The target is UPF0235 protein HXX25_12415, from Alphaproteobacteria.

Target sequence: MPALKPAGFSISVRLTPNARRDSLDGWETDADGQDVLRAHVRAVPEKGKANAALVKLLAKRMGIGKTRLTLTRGQTSRIKTIAIACEAGEAGALAAKLTEADT

Starting minibinder sequence: MSEIERLEAFIEILEEEQKIYSRALRRAFRALDRAEGGREERRAQRNFERALRRADRFDNFLDNLVDRLEEMKEAEAEEANQ

Predicted starting complex, target first:
Amino acid sequence: MPALKPAGFSISVRLTPNARRDSLDGWETDADGQDVLRAHVRAVPEKGKANAALVKLLAKRMGIGKTRLTLTRGQTSRIKTIAIACEAGEAGALAAKLTEADT
Amino acid sequence: MSEIERLEAFIEILEEEQKIYSRALRRAFRALDRAEGGREERRAQRNFERALRRADRFDNFLDNLVDRLEEMKEAEAEEANQ
């Protein structure tokens, strides 16, 4: 068995750029049964601007710095995978901050 | 150069420096992920925790400066409206 890893968790995000406002809009289940967080950002999709805005939005919602977040998949795709670095004891609290949708 | 412009320039420099911390944290994360137990894993764990603390300290510092910049811009805008 591999050693226990205290290093965080990952989430899937459906990102819509060019939106009226930056928002996290709750979780949905995709066709494959995977939970995906819906997000909107005002930023344009070009040159990674929407990706950067997404990272900033997630970091702000969780109350952590941007350096803890890494876009690991989906650089050019609407569905992104974000890895969040944290100590093992933090993961539940950070994930919980993402469960409520903005209004 | 105004105080706001000076602070903006300083923040841009720090945002480049932030990338150094981000890369170091990512490397430490991947090293821990790949560690095969024992002494290697313990070292990788300590390195990750150190990198995480350094990244947090830097991010807090940078966030405080950004907050100050926003306060200064808001104050300048209020003066212009009076």

All structures and binding effects here are computed rather than measured, and they may be mistaken.

What happens when the starting design, our first baseline, takes R26L in helix 1 and A55Y in helix 2?

Prediction: Predicted affinity falls. Binder R26 rests against target T70, while binder A55 just grazes target T67. The mutant has no reliable bound structure to inspect. Leucine may lack arginine's reach, or tyrosine may crowd a spot suited to alanine, but the pair cannot separate these explanations.

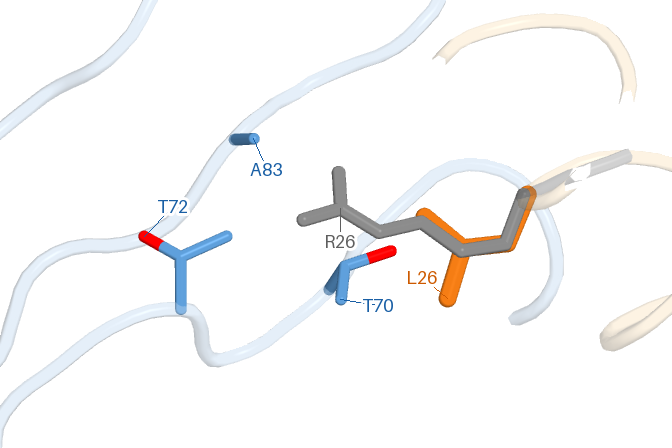
R26L is laid onto the baseline pose near target T70, T72 and A83, with the old side chain gray, the new one orange and target residues blue. Here and below, any dashes link polar atoms that lie close in one sampled model; only those that persist from model to model count as bonds in the text.

How does helix 2 respond to Q45M together with D59Q?

Prediction: The mutant's predicted affinity falls. Binder Q45 only brushes target P6, but binder D59 hydrogen-bonds to the backbone of target K66 and T67 and to the T67 side chain. The mutant cannot be placed with confidence. Losing that well-connected carboxylate is the likelier cause, though neither edit is isolated.

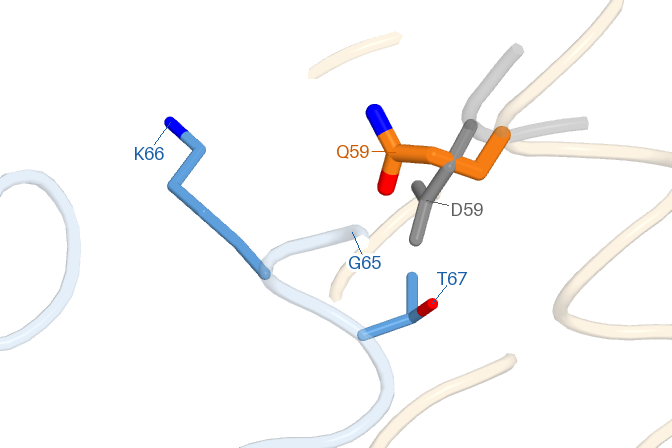
D59Q is shown with target G65, K66 and T67.

What if each helix takes one edit, L32M and D56Y?

Prediction: Predicted affinity falls, and the binding position becomes uncertain. In the baseline, binder L32 lies against target P6, and binder D56 forms a salt bridge with target R68. Methionine stays hydrophobic, whereas tyrosine gives up the negative charge, plausibly the costlier change.

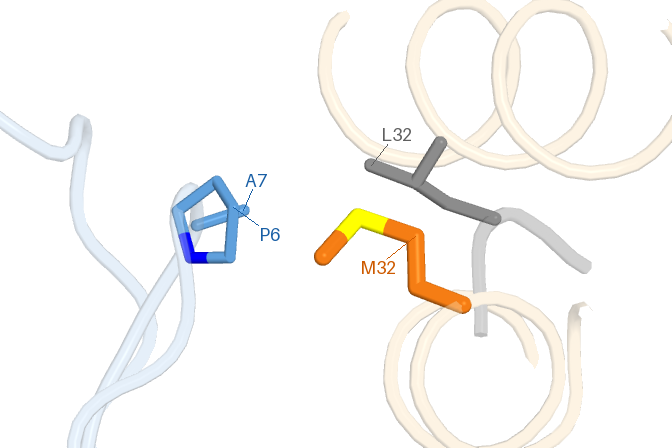
L32M appears beside target P6 and A7.

Suppose two binder aspartates become close relatives, through D56E and D59N. What follows?

Prediction: Here predicted affinity falls too. Glutamate lengthens the side chain that pairs with target R68, and asparagine removes the charge facing the backbone of target K66 and T67. No dependable pose emerges, so sensitivity to length or charge remains an inference.

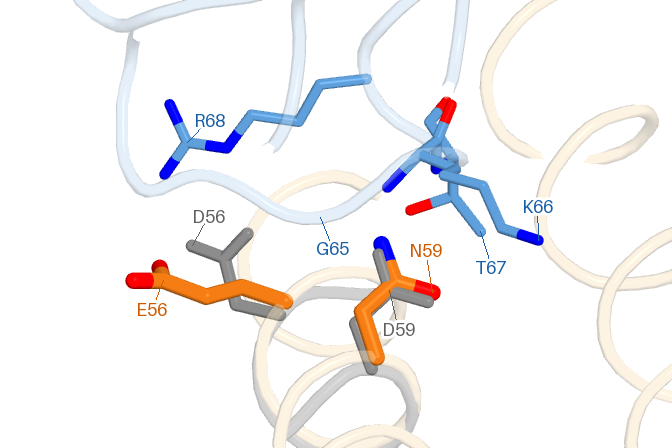
D59N and D56E are laid onto the baseline pose beside target G65, K66, T67 and R68.

What do F48Y and D56F do in helix 2?

Prediction: With this pair, predicted affinity falls. Binder F48 covers target A7 and A85, small nonpolar residues that may not welcome an added hydroxyl. Phenylalanine at binder position 56 cannot keep the salt bridge to target R68. The mutant's placement is unresolved, and either edit could be responsible.

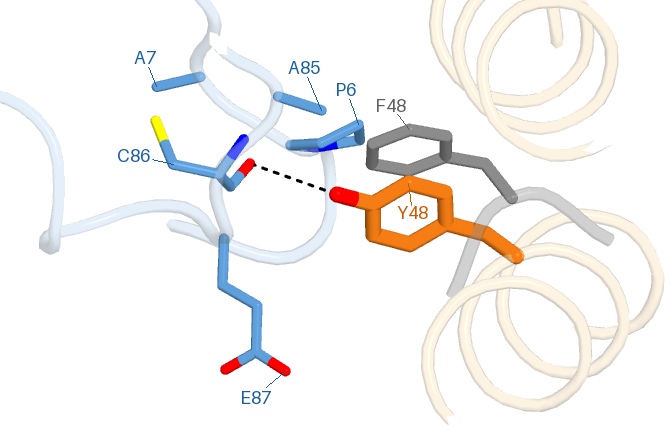
F48Y is drawn among target P6, A7, A85, C86 and E87.

And what of Q18W with R26S, both in helix 1?

Prediction: Predicted affinity falls. Binder Q18 sits against target T67, and binder R26 against target T70. Tryptophan could be too bulky for the first site, or serine too short for the second, but there is no trustworthy mutant complex to decide between them.

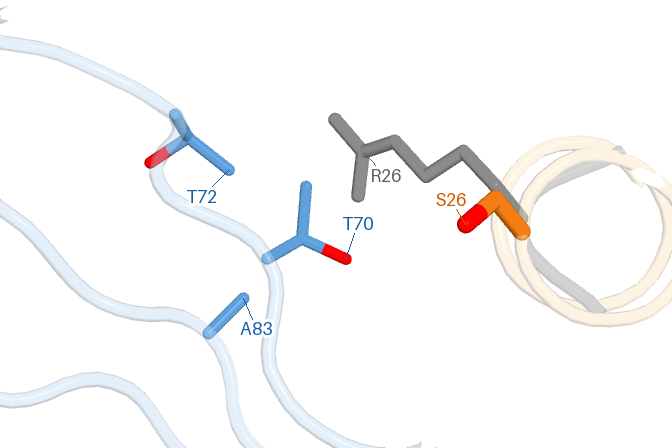
R26S is overlaid on the baseline pose near target T70, T72 and A83.

What comes of a single edit in helix 1, L25A?

Prediction: Predicted affinity falls with this edit alone. Binder L25 nestles against target R68 and A85, and the alanine mutant finds no convincing pose. Arginine has a nonpolar stem as well as a charged tip, so leucine probably supplies hydrophobic packing that a methyl group cannot.

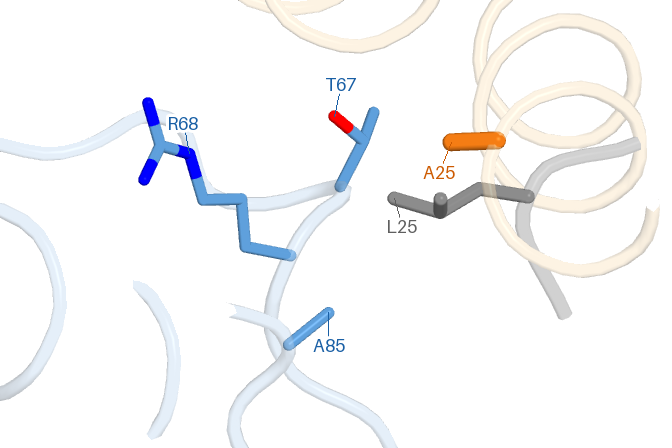
L25A is shown with target T67, R68 and A85.

How does the binder fare with E49R and V66E in helix 2?

Prediction: Predicted affinity rises. Neither original residue holds a steady contact, but binder R49 now lies against target E87 and forms a salt bridge with it, while binder E66 just reaches target K66. Binder Q18 also gains a hydrogen bond to target T67, as binder S22 loses its packing there. Both edits bring a charge near its opposite, which may explain the gain. The pair is carried forward as the new baseline.

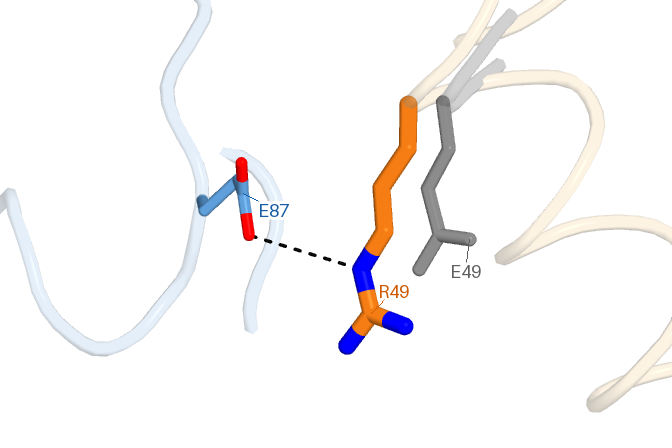
E49R is shown with target E87.

What should we expect from L52H and D56W, one turn apart on helix 2?

Prediction: Predicted affinity falls sharply. Binder L52 contacts target R68 and A85, and binder D56 pairs with that same arginine. The mutant yields no credible pose. Introducing two rings probably disturbs both the packing and the charge pairing around target R68.

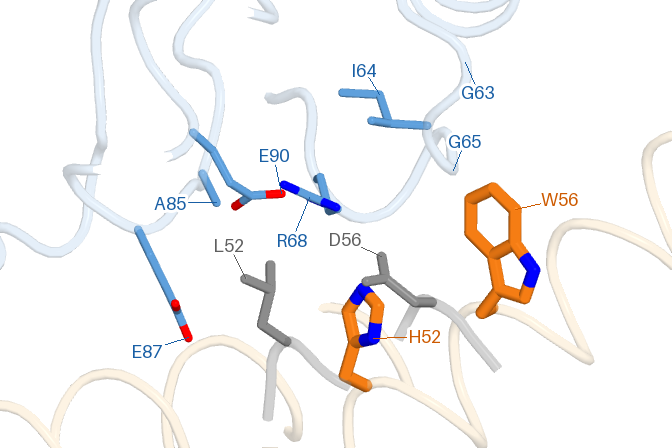
L52H and D56W appear with target residues including G65, R68, A85 and E87.

Where does D33Y, in helix 1, take us?

Prediction: Predicted affinity is about unchanged. Binder D33 uses its backbone to hydrogen-bond with target K5, whereas tyrosine merely skims that residue. The bond seems dispensable, and the ring finds little to hold. The edit is not kept.

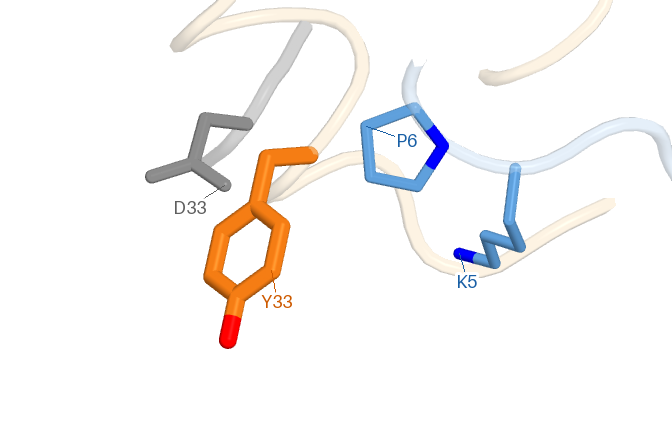
D33Y is drawn beside target K5 and P6.

What happens one turn earlier, with F29Q?

Prediction: Predicted affinity rises substantially. Binder F29 simply leans on target A7. Glutamine contacts target A7 and A85 and hydrogen-bonds to the backbone of target A7 and I84. Binder D33 also gains a bond to the target A7 backbone, and binder F48 reaches target E87. Accessible backbone groups probably suit a polar side chain better than a phenyl ring. F29Q joins the baseline.

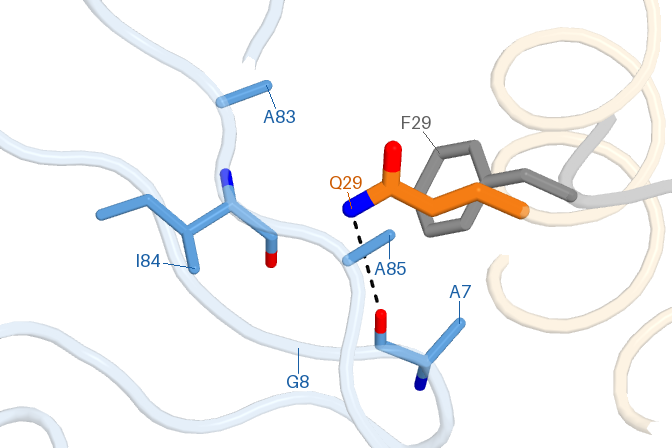
F29Q is shown among target A7, G8, A83, I84 and A85.

What does D56E do on its own?

Prediction: Predicted affinity falls. The salt bridge to target R68 dwindles to a glancing contact, although the charge is the same. Hydrogen bonds rearrange elsewhere: binder S22 gains one to target T67 as binder Q18 loses one, and binder Q29 trades the backbone of target A7 for that of C86. The extra methylene apparently misplaces the carboxylate.

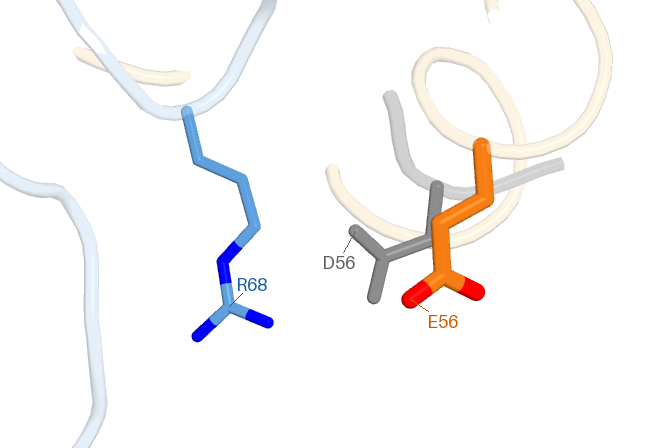
D56E appears next to target R68.

How about the neighboring position, with A55L?

Prediction: This time predicted affinity falls steeply. Binder A55 fits against target T67, and leucine reaches target G65 as well. Binder R26 and D56 gain hydrogen bonds, yet binder L25 loses its packing against target R68 and A85, and binder Q18 leaves target K66. The larger side chain may wedge apart contacts worth more than those it creates.

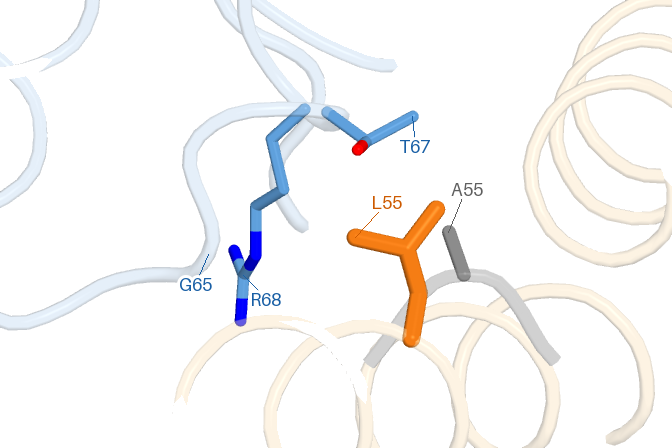
A55L is drawn with target G65, T67 and R68.

What if the binder takes E66W, farther along helix 2?

Prediction: Predicted affinity falls a long way. In the current baseline, binder E66 forms a salt bridge with target K66, which tryptophan hardly touches. Binder E15 picks up a bridge to that lysine, apparently without compensating. Lost charge, added bulk or both could explain the result.

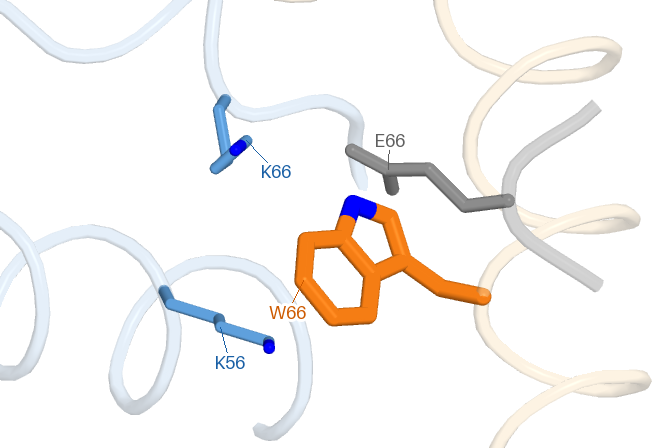
Binder edit E66W is shown near target K56 and K66.

What is the effect of combining Q29H and L32Y in helix 1?

Prediction: Predicted affinity holds roughly level. Binder H29 keeps the contact with target A85 but lacks glutamine's bonds to the target backbone, and binder D33 loses its bond to target A7. Binder Y32 retains target A7, gives up target P6, and bonds through its own backbone to target K5. Either the edits offset each other, or polarity at position 29 matters more than those particular bonds. The baseline keeps Q29 and L32.

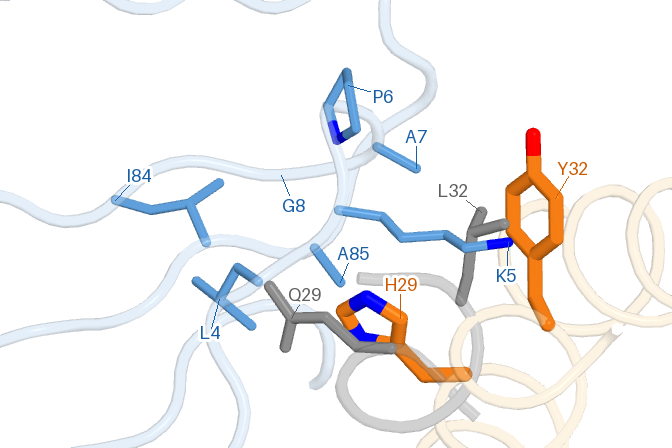
Q29H and L32Y appear with target residues including K5, P6, A7, I84 and A85.

How does the mutant D59E compare with the baseline?

Prediction: There is little change in predicted affinity. Glutamate preserves the hydrogen bonds to the backbone of target K66 and T67 and to the T67 side chain. Binder S22 and R26 gain contacts, while packing against target E87 and the salt bridge from binder E66 are lost. Position 59 seems to accommodate extra length better than position 56, but aspartate stays.

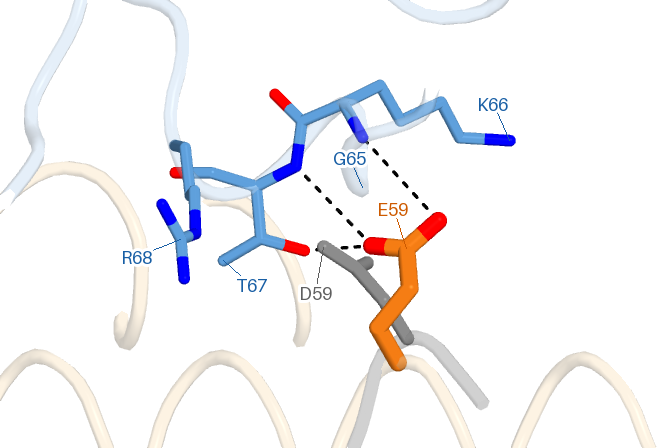
D59E is shown beside target G65, K66, T67 and R68.

And what does D59L do at the same position?

Prediction: Predicted affinity falls heavily. Leucine touches target G65 and K66 but cannot make the carboxylate's hydrogen bonds. The binder shifts, and its Q18 and Q29 lose bonds to target T67 and A7, respectively. Target K66 and T67 begin a helix, where free backbone NH groups favor a negatively charged acceptor, so an acid here probably serves as a cap.

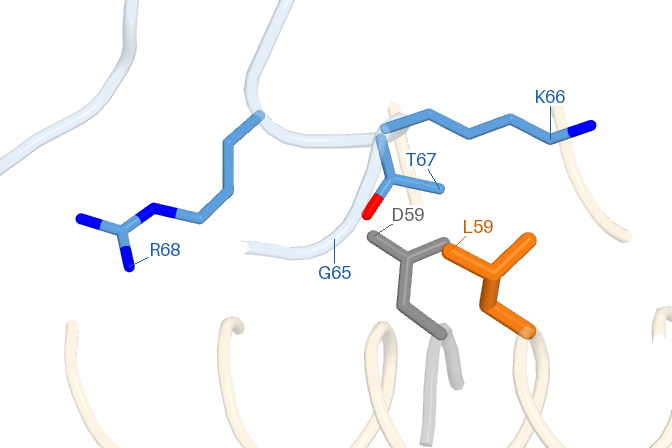
D59L is drawn against target G65, K66, T67 and R68.

What results from Q45R and N64S, far apart on helix 2?

Prediction: For this mutant, predicted affinity rises. Binder position 45 exchanges a faint contact with target E87 for an equally faint one with target P6, and binder position 64 has no lasting contact before or after. The contacts do not explain the gain, and neither edit can be credited alone. Both enter the baseline.

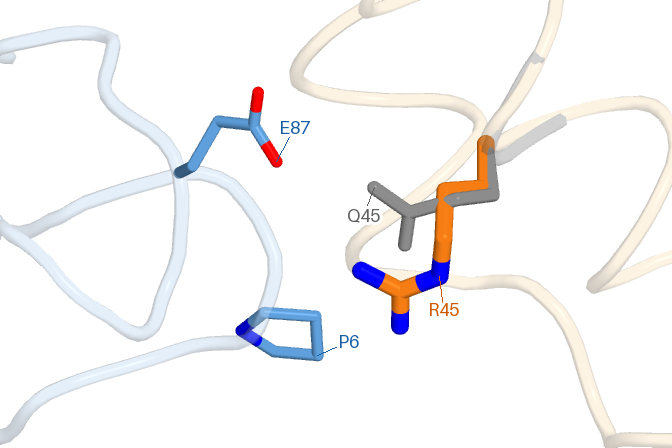
Q45R appears with target P6 and E87.

What does Y21L change in helix 1?

Prediction: Predicted affinity stays about the same. Tyrosine and leucine both sit at the fringe of target T67. Neighboring binder S22 gains packing against target T67 and hydrogen bonds to the backbone of target T67 and L69, with no evident net benefit. The edit is not carried forward.

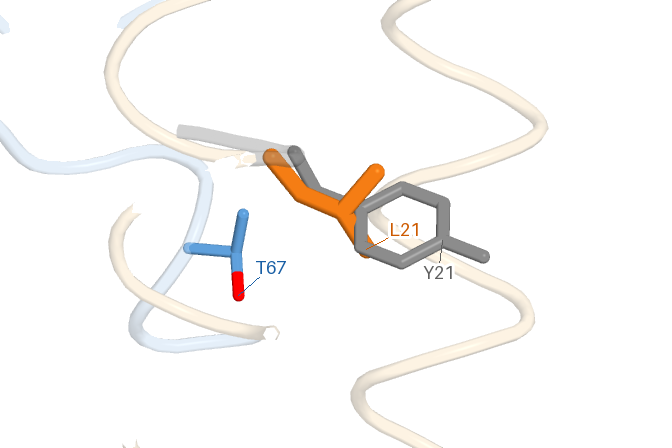
Y21L is shown near target T67.

The best design overall carries F29Q, Q45R, E49R, N64S and V66E. Its interface is confidently modelled, and its predicted affinity is far above the starting design's.

Final sequence: MSEIERLEAFIEILEEEQKIYSRALRRAQRALDRAEGGREERRARRNFRRALRRADRFDNFLDSLEDRLEEMKEAEAEEANQ

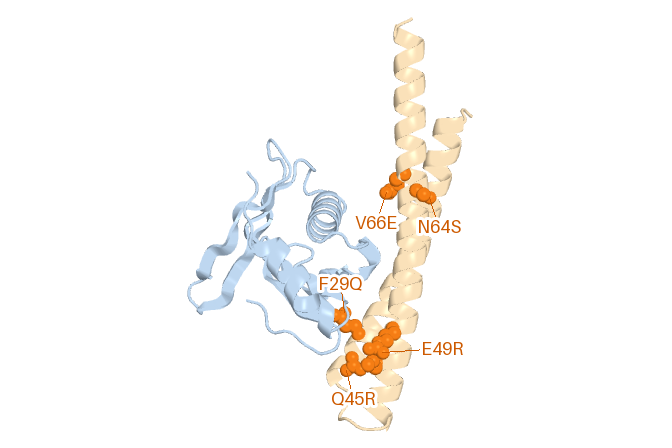
The final complex has the target in pale blue, the binder in pale orange and the side chains that differ from the start as orange spheres.

So what does this target want from a binder? Around target G65 to R68, the predictions favor well-placed acids: aspartate or glutamate at binder position 59 for the start of the target helix, aspartate at 56 for target R68, and glutamate at 66 for target K66. Binder Q18 and a small A55 fit around target T67.

Across target P6, A7, A85 and R68, they favor keeping the binder's hydrophobic L25, L32, F48 and L52. Beside these, binder position 29 does better with a polar glutamine that reaches the target backbone than with phenylalanine. Binder R49 complements target E87, though its benefit, like that of binder R45 and S64, is seen only in a paired edit.

The predictions argue against removing those acids, lengthening binder D56, enlarging A55 or trimming L25. Added contacts do not ensure higher predicted affinity, especially when they displace existing packing.